The target is a protein containing a gamma-glutamylcyclotransferase AIG2-like domain. The site in question spans helices and neighboring loops, where charged side chains lie among aromatic and aliphatic ones.

Target sequence: MQTVFVYGTLRAGEVNDIREAAARNEIAEPNLLGTATVRGHLFDFGAYPGLVADEQGVDVIGDVYEIDDELVAVLDEIEAVFPGVEGRFLAREVMVKVDDNVVNCRFYPVTPHAAKGLPEIKSGDWVQYRTTR

The starting design is a helical minibinder of 94 residues that meets the target with its first and third helices.

Starting sequence: SADEKAEEMVEVRKLKFLHQAQDKIKESTNKKVIKQLKKYIKKADKQMSKKLDKFLKKHHGHHTHKQDNKLYKQVFKISKKYAKKVYKTVKANQ

The predicted pose of the binder on its target:
């Protein structure tokens, strides 16, 4: 079991909804622990957002799931994280507070360079931004 | 609709590859590298679009999770192939 923080297309109701991804791959259903935030800057890449982690940023809203280890490879595929290939998205870990618990979560930030010059989503909320733009 | 969702899923994956390759073009001052990367982008986009088009024609909006997953794995295989080609081209010309 691993814990993941998802802030974009993997969120509930979004195009790559993590629960649907698990079902398609016949992997155990992810367990939603709640919503939480990660400090940073959220950017509009058009069809998906990218988070640049930064303690000086804003609260970026996401869903926290406990997942089967088998689902990690699927998430890496969706986020285009390729072993040995430099890309925009990275696989990293961050301590996330969910209610009164602090958990170490896998998440997929982007490099600051990849976000350069893109529109910032100042609210830190991809789902709200996508539905209102 | 099921077709619209498959289209959106493939589009997101296409754009992630496209943006990664565009970053390498933006970082490069080598005209031969830029031209080769643009060629890879065009080839990858065409191949992924062809997979989606064939999938939509074959299933006519009636496809299972297993059929969807097969499409997504095929699209991923193409994107991985061209991501490696982009990386090798850039590295060989540093």
């Amino acid at each position: 079991m691993q814990t993941v923080f998802v802030y974009g297309t993997l969120r509930a109701g979004e195009v790559n909804d993590i629960r649907e991804a698990a079902a398609r791959n016949e992997i155990a259903e992810p367990n939603l622990l709640g919503t939480a935030t990660v400090r940073g800057h959220l950017f509009d890449f058009g069809a998906y957002p990218g988070l640049v982690a930064d303690e000086q940023g804003v609260d970026v809203i996401g869903d926290v799931y406990e997942i089967d280890d088998e689902l990690v490879a699927v998430l890496d595929e969706i986020e285009a994280v390729f072993p040995g290939v430099e890309g925009r998205f990275l696989a990293r870990e961050v301590m996330v507070k969910v209610d009164d618990n602090v958990v170490n979560c896998r998440f997929y930030p982007v490099t600051p360079h990849a976000a350069k010059g893109l529109p910032e989503i100042k609210s830190g909320d991809w789902v709200q931004y996508r539905t209102t733009r | 609709s099921a077709d619209e969702k498959a289209e959106e899923m493939v589009e997101v994956r296409k754009l992630k590859f496209l943006h990664q390759a565009q970053d390498k073009i933006k970082e490069s001052t080598n005209k031969k590298v830029i031209k080769q990367l643009k060629k890879y982008i065009k080839k990858a986009d065409k191949q992924m679009s062809k997979k989606l088009d064939k999938f939509l024609k074959k299933h006519h909006g009636h496809h299972t999770h297993k059929q969807d997953n097969k499409l997504y794995k095929q699209v991923f295989k193409i994107s991985k192939k061209y991501a490696k080609k982009v990386y090798k081209t850039v590295k060989a010309n540093q």

Every structure and outcome here is computed, so statements about binding describe predicted interface quality and rest on no experiment. Each mutant is built on the running best, initially the starting design, and compared with it. Residues belong to the binder unless marked as the target's.

The first mutant makes the substitution p.Tyr87His in helix 3, where the tyrosine rests against target Val85. Carrying it, the binder is predicted to form a stronger interaction with the target than the starting design does. His87 keeps the Val85 contact, while Gln20 loses touch with target Arg88 and Glu27 loses its hydrogen bond to target His113. A smaller ring may sit more easily beside this loop, though the contacts do not explain the gain. This mutant becomes the running best.

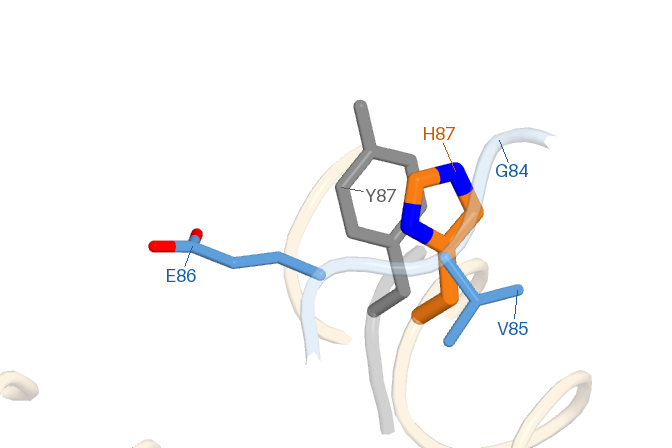
The p.Tyr87His substitution, with the old side chain in gray, the new one in orange, and target Gly84, Val85 and Glu86 in blue. These views use one predicted model apiece and draw its polar contacts as dashes; the description keeps to bonds found in a majority of the models.

Next, p.Leu18Lys replaces a helix 1 leucine that has no lasting contact with the target. The predicted effect on binding is unfavorable. Lysine makes no lasting contact either, so the cause may lie within the binder, perhaps in how its helices pack. Leu18 stays.

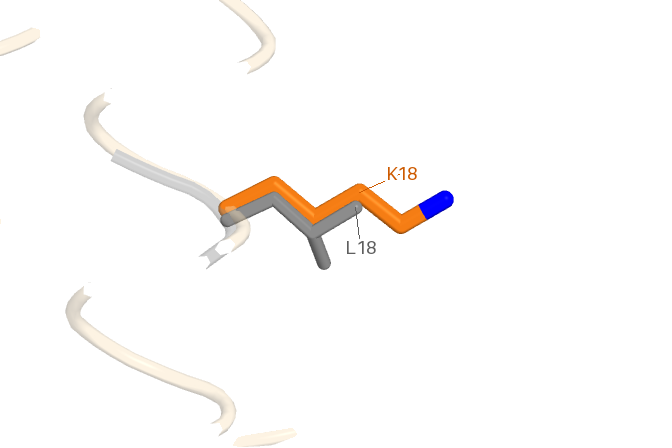
The p.Leu18Lys substitution, with no target residue near enough to be drawn.

One mutant combines p.Glu11Val, p.Arg13Leu and p.Asn69Gln. Glu11 has no regular target partner. Arg13 hydrogen-bonds to the backbone of target Glu77 and Ile78 and leans on the latter, while Asn69, in helix 3, lies against target Arg24 and bonds to its backbone. The prediction flags this set as probably looser than the running best. Val11 only grazes target Ala47, Leu13 disengages, and Gln69 keeps the packing without the bond. Lys5 also loses its salt bridge to target Glu20, and Lys16 its hold on target Ile78 and Phe89. Lost polar contacts are a plausible cause, but no single substitution can be blamed, and none is kept.

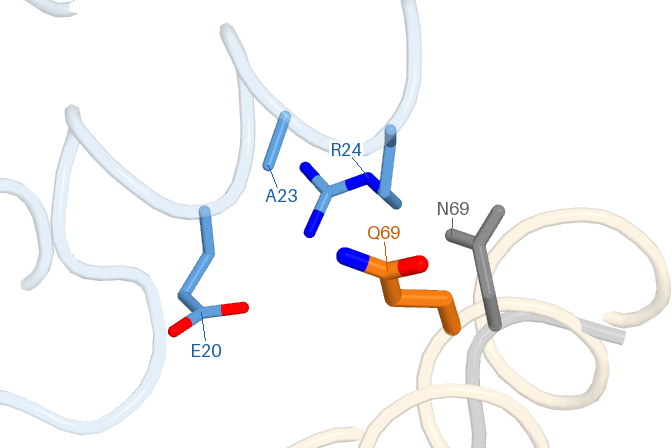
The p.Asn69Gln substitution near target Glu20, Ala23 and Arg24, with the old binder laid onto the new pose.

The substitution p.Lys73Asn alters a helix 3 lysine that forms a salt bridge with target Glu77 and a hydrogen bond with target Asn25. With it, the modelled interaction is far weaker than that of the running best. Asn73 merely brushes target Arg24. Other contacts shift too: Lys80 picks up target Glu77, while Lys5 parts from target Glu20. Asparagine probably lacks the reach and charge this position needs, and Lys73 is retained.

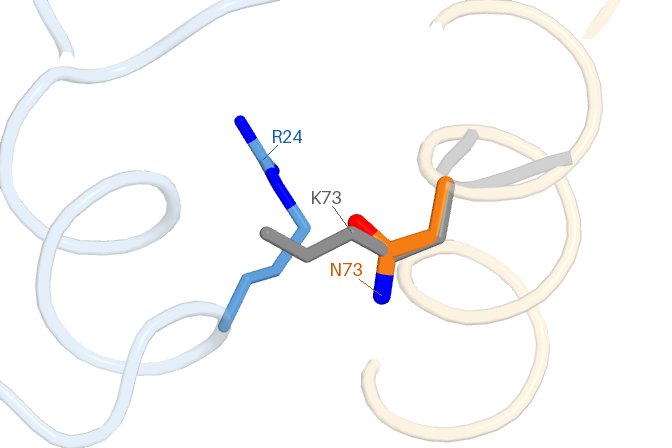
The p.Lys73Asn substitution beside target Arg24, with the old binder laid onto the new pose.

In helix 1, p.His19Gln replaces a histidine that nestles against target Tyr48 and Arg88 and hydrogen-bonds to the tyrosine. For binding to the target, the change is computed to be unfavorable. Gln19 preserves those contacts and even adds a bond to the backbone of target Phe45, so the contacts alone give no explanation. A flat, rigid ring may fit here better than a flexible amide. His19 remains.

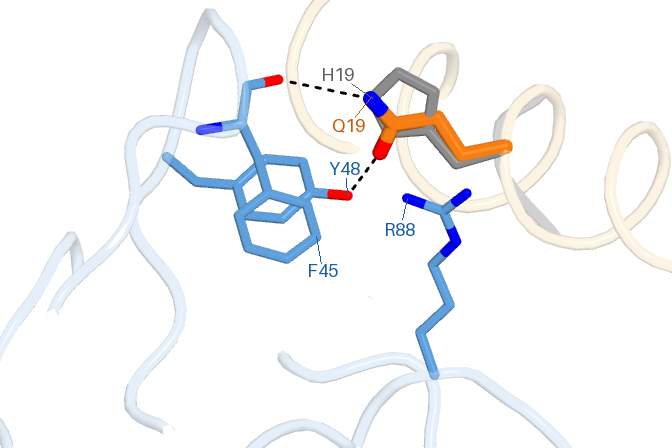
The p.His19Gln substitution among target Phe45, Tyr48 and Arg88.

Another helix 1 mutant joins p.Lys5Asp, p.Glu11Trp and p.Gln20Asp. Lys5 touches target Val15 and pairs with target Glu20, Glu11 is unengaged, and Gln20 lies on target Gly87. The combination is flagged as probably far looser than the running best. No reliable bound pose is predicted, so its contacts cannot be described. Both aspartates would bring negative charge near acidic target residues, Glu20 and Glu86, which suggests repulsion, though the bulky tryptophan may also matter. All are dropped.

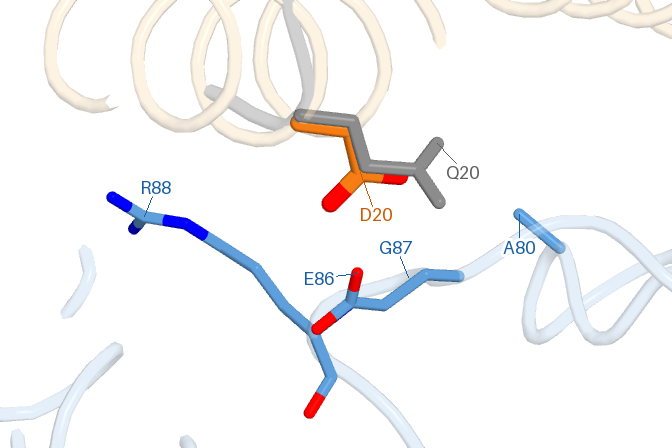
The p.Gln20Asp substitution near target Ala80, Glu86, Gly87 and Arg88, with the mutant laid onto the earlier design's pose.

With p.Phe76Trp, a larger aromatic replaces the helix 3 ring that covers target Glu77 and Ile78. The binder carrying it is expected to interact more weakly than the running best. Trp76 still meets target Glu77 but trades target Ile78 for Phe82. The indole may match this surface less closely, and Phe76 is kept.

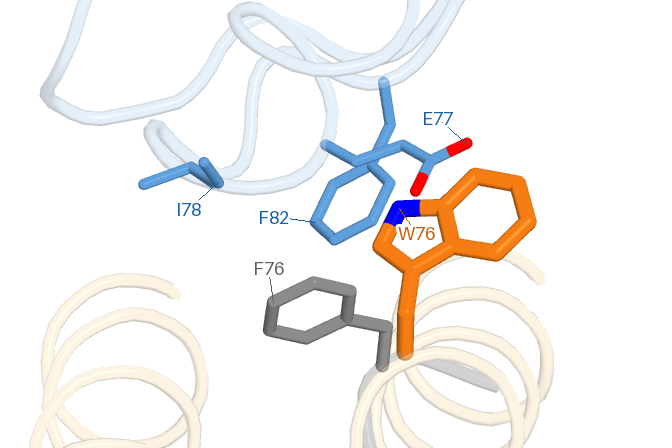
The p.Phe76Trp substitution with target Glu77, Ile78 and Phe82.

Earlier in helix 3, p.His65Asp changes a histidine that rests on target Arg24. The predicted effect is unfavorable. Asp65 still touches the arginine but forms no salt bridge with it, and Lys5 now sits close to that same positive charge. An opposite charge apparently does little without suitable geometry. The running best is unchanged.

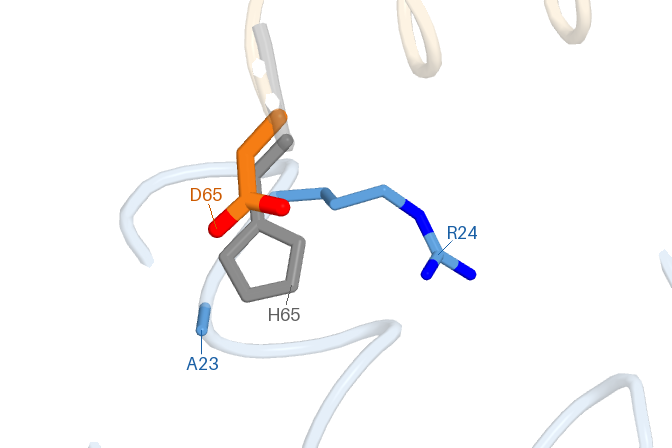
The p.His65Asp substitution beside target Ala23 and Arg24.

The substitution p.Lys73Ser returns to the lysine that links target Asn25 and Glu77. Carrying serine, the binder forms a predicted interaction far weaker than that of the running best. Ser73 has no persistent contact, and target Arg24 loses both its packing with His65 and its backbone bond to Asn69. As with asparagine, a short neutral side chain seems unable to span the gap. Lys73 stays.

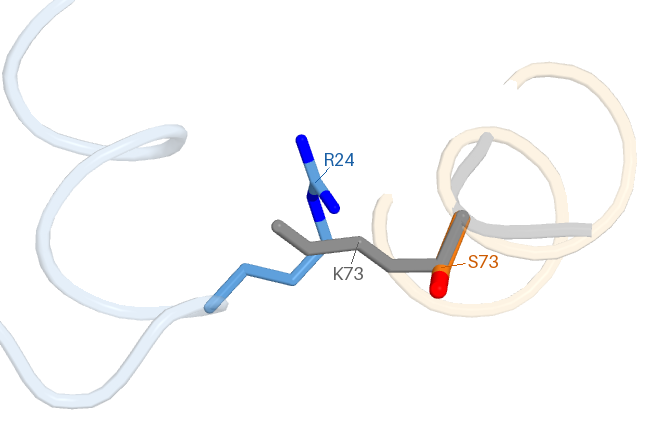
The p.Lys73Ser substitution near target Arg24, with the old binder laid onto the new pose.

Next comes p.Arg13Gln, at the helix 1 arginine that leans on target Ile78 and bonds to the backbone there and at target Glu77. Its computed effect on binding is strongly favorable. Gln13 keeps just the hydrogen bond to the target Ile78 backbone, so added contacts are not the reason. In the starting design Arg13 lies near target Arg24, and glutamine may avoid that repulsion while still donating a hydrogen bond, which a leucine side chain cannot. This mutant becomes the running best.

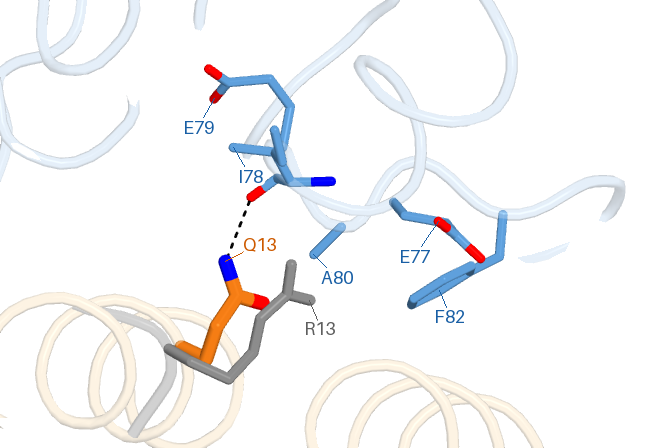
The p.Arg13Gln substitution with target Glu77, Ile78, Glu79, Ala80 and Phe82.

Further along helix 1, p.Asp23Tyr replaces an aspartate that forms a salt bridge with target Arg88. The prediction flags it as probably looser than the running best. Tyr23 lies against target Arg88 and His113, while Leu15 reaches target Ala47 and His19 reaches target Phe45. The extra packing seems not to repay the lost charge pair, and Asp23 is retained.

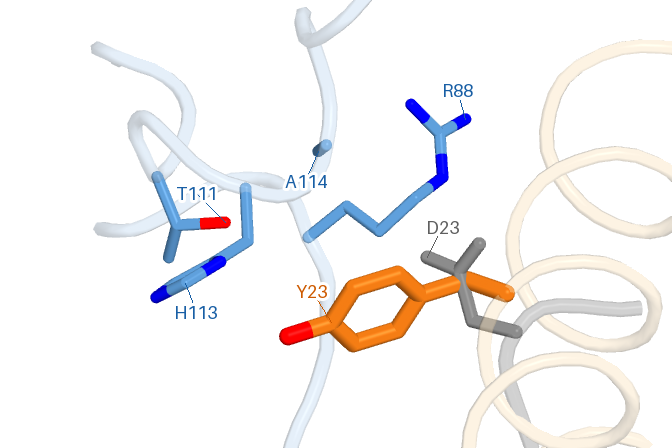
The p.Asp23Tyr substitution with target Arg88, Thr111, His113 and Ala114.

The next mutant carries p.Leu18Lys, p.Gln20Arg and p.Lys43Glu. Gln20 touches target Gly87 and bonds to the backbone of target Glu86, whereas neither Leu18 nor Lys43, in helix 2, engages the target. With these substitutions, the modelled interaction is stronger than that of the running best. Arg20 bonds to the backbone of both target Ala80 and Glu86 and lies along target Arg88. Lys18 and Glu43 stay out of contact. Leu15 and His19 gain packing with target Ala47 and Phe45, respectively, and His87 loses a backbone bond to target Gly84. Arginine's reach across the loop is an appealing explanation, especially as p.Leu18Lys alone fared worse earlier, but no mutant isolates it. All three pass into the new running best.

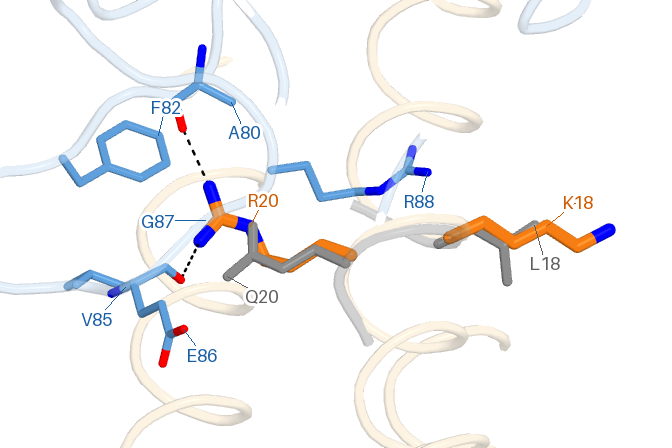
The p.Gln20Arg and p.Leu18Lys substitutions, with target Ala80, Glu86, Gly87 and Arg88 among the residues drawn.

Then p.Gln13Arg, p.Arg20Phe and p.Ile78Val are tried together. Gln13 and Arg20 make the backbone bonds just described, and the binder's own Ile78, in helix 3, has no stable target contact. The predicted effect is strongly unfavorable. Arg13 only skims target Glu77 and Ile78, Phe20 settles on target Val85 and Gly87, and Val78 remains unengaged. Despite some new packing by Met9 and Lys16, the losses include the Lys24 salt bridge to target Glu86 and the Glu27 bond to target His113. Giving up the backbone bonds probably contributes, though the effects cannot be separated. The mutant is discarded.

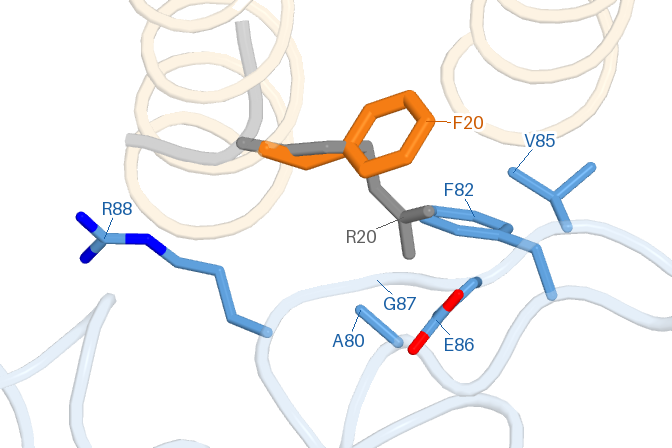
The p.Arg20Phe substitution beside the target loop that includes Phe82, Val85, Glu86 and Gly87.

The substitution p.Phe76Met puts a flexible chain in place of the ring lying on target Glu77 and Ile78. It is flagged in the prediction as probably looser than the running best. Met76 touches the same residues, and Arg20 gains a contact with target Phe82. Taken with the tryptophan result, this suggests that the size and shape of the phenyl ring matter. Phe76 stays.

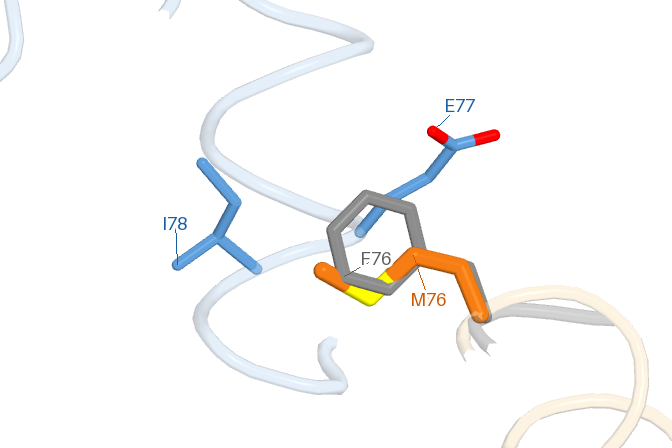
The p.Phe76Met substitution against target Glu77 and Ile78.

Another mutant brings together p.Lys5Ile, p.Lys73Gln and p.Lys84Arg. Lys5 and Lys73 form salt bridges with target Glu20 and Glu77, respectively, while Lys84 in helix 3 just grazes target Val85. Carrying these changes, the binder is expected to interact far more weakly than the running best. Both bridges disappear, and Ile5, Gln73 and Arg84 make only glancing contact with target Val15, Asn25 and Val85, in that order. His65 gains a bond to target Glu20, and Glu27 loses its bond to target His113. The result fits a need for lysine at position 73, without isolating it. Nothing is carried forward.

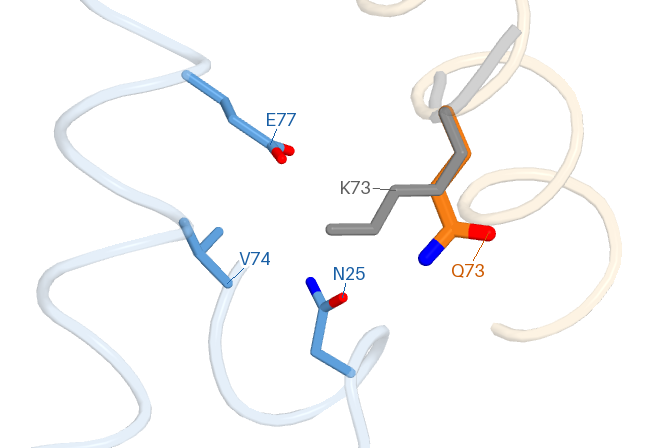
The p.Lys73Gln substitution with target Asn25, Val74 and Glu77.

In helix 1, p.Lys5Tyr, p.Glu8Pro and p.Leu15Ile come as a set. Lys5 and Glu8 both touch target Val15, the lysine also pairs with target Glu20, and Leu15 rests on target Ala47. Their computed effect is unfavorable. Pro8 still meets target Val15, but Tyr5 and Ile15 make only faint contacts, and Val12 and His19 slip off target Tyr48 and Phe45, respectively. The missing salt bridge could be responsible, as could strain from proline and beta-branched isoleucine in a helix. The running best stands.

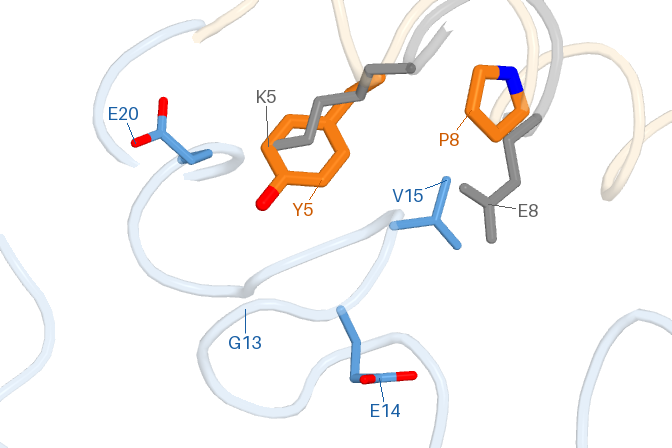
The p.Lys5Tyr and p.Glu8Pro substitutions near target Gly13, Glu14, Val15 and Glu20.

On its own, p.Glu8Asp shortens the acidic side chain that touches target Val15. The resulting predicted interaction roughly matches that of the running best. Asp8 keeps the contact, which suggests that the extra length matters little here. Glu8 is left in place.

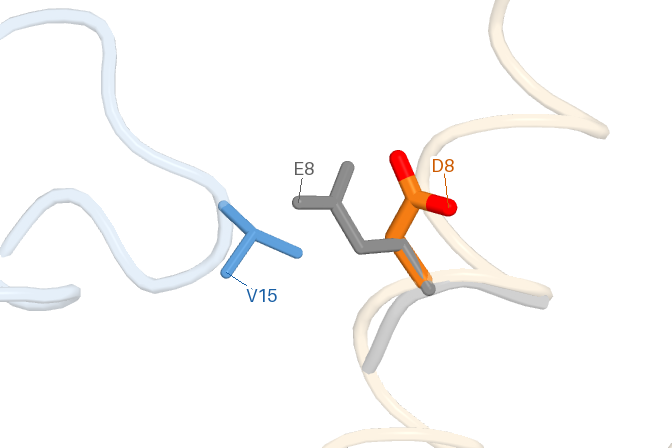
The p.Glu8Asp substitution beside target Val15.

The substitutions p.Met9Gly, p.Lys16Arg and p.Arg20Thr all fall in helix 1. Met9 lightly brushes target Val15 and Asn16. Lys16 lies against target Tyr48 and Phe89, bonds to the target Ile78 backbone and pairs with target Glu79, while Arg20 holds the backbone of target Ala80 and Glu86. The prediction flags this mutant as probably far looser than the running best. Arg16 keeps the lysine's contacts, but Gly9 hardly reaches target Val15, and Thr20 only skims the loop. The lost backbone bonds and glycine's tendency to loosen helices are both plausible causes. The set is not adopted.

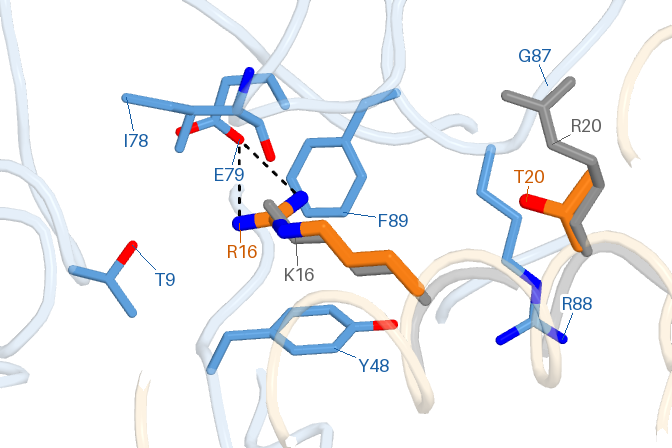
The p.Lys16Arg and p.Arg20Thr substitutions, with target Tyr48, Ile78, Glu79, Arg88 and Phe89 among the residues drawn.

The best design overall carries p.Arg13Gln, p.Leu18Lys, p.Gln20Arg, p.Lys43Glu and p.Tyr87His. It is predicted to bind far better than the starting design, and its interface is modelled with confidence.

Final sequence: SADEKAEEMVEVQKLKFKHRAQDKIKESTNKKVIKQLKKYIKEADKQMSKKLDKFLKKHHGHHTHKQDNKLYKQVFKISKKYAKKVHKTVKANQ

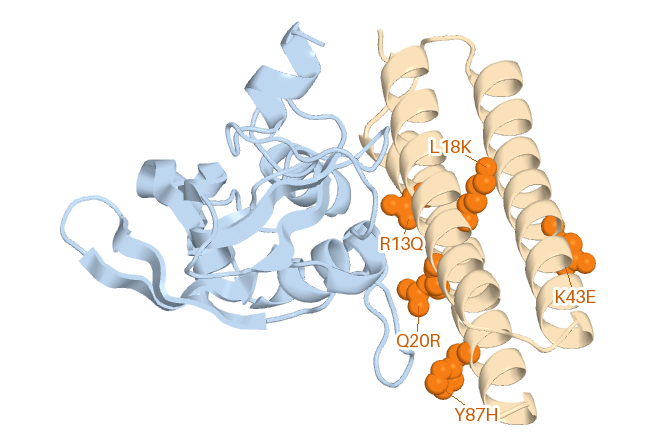
The whole final complex, with the target in pale blue, the binder in pale orange, and side chains that differ from the start as orange spheres.

Against this target, the predictions favor a helix 1 that offers hydrogen bonds to exposed backbone. That means a neutral glutamine at position 13 for target Ile78 and, on the evidence of combined substitutions, a long arginine at position 20 for target Ala80 and Glu86. They also favor well-placed charge pairs, most clearly Lys73 with target Glu77, followed by Asp23 with target Arg88. Lys5, Lys16 and Lys24 pair with target Glu20, Glu79 and Glu86, respectively, although none is tested alone.

For packing, the predictions prefer rings of a particular size: histidine at 19 against target Tyr48 and Arg88, histidine at 65 against target Arg24, phenylalanine at 76 over target Glu77 and Ile78, and histidine rather than tyrosine at 87 beside target Val85. Position 8 accepts either acidic residue, and Lys18 and Glu43 have no demonstrated benefit of their own.

The predictions argue against shortening and neutralizing Lys73, restoring arginine at 13, or trading a salt bridge for bulk. Less directly, they discourage acids at positions 5 and 20, and proline or glycine within helix 1. A side chain that keeps or adds contacts can still lower predicted binding, so reach, charge and shape are the better guides.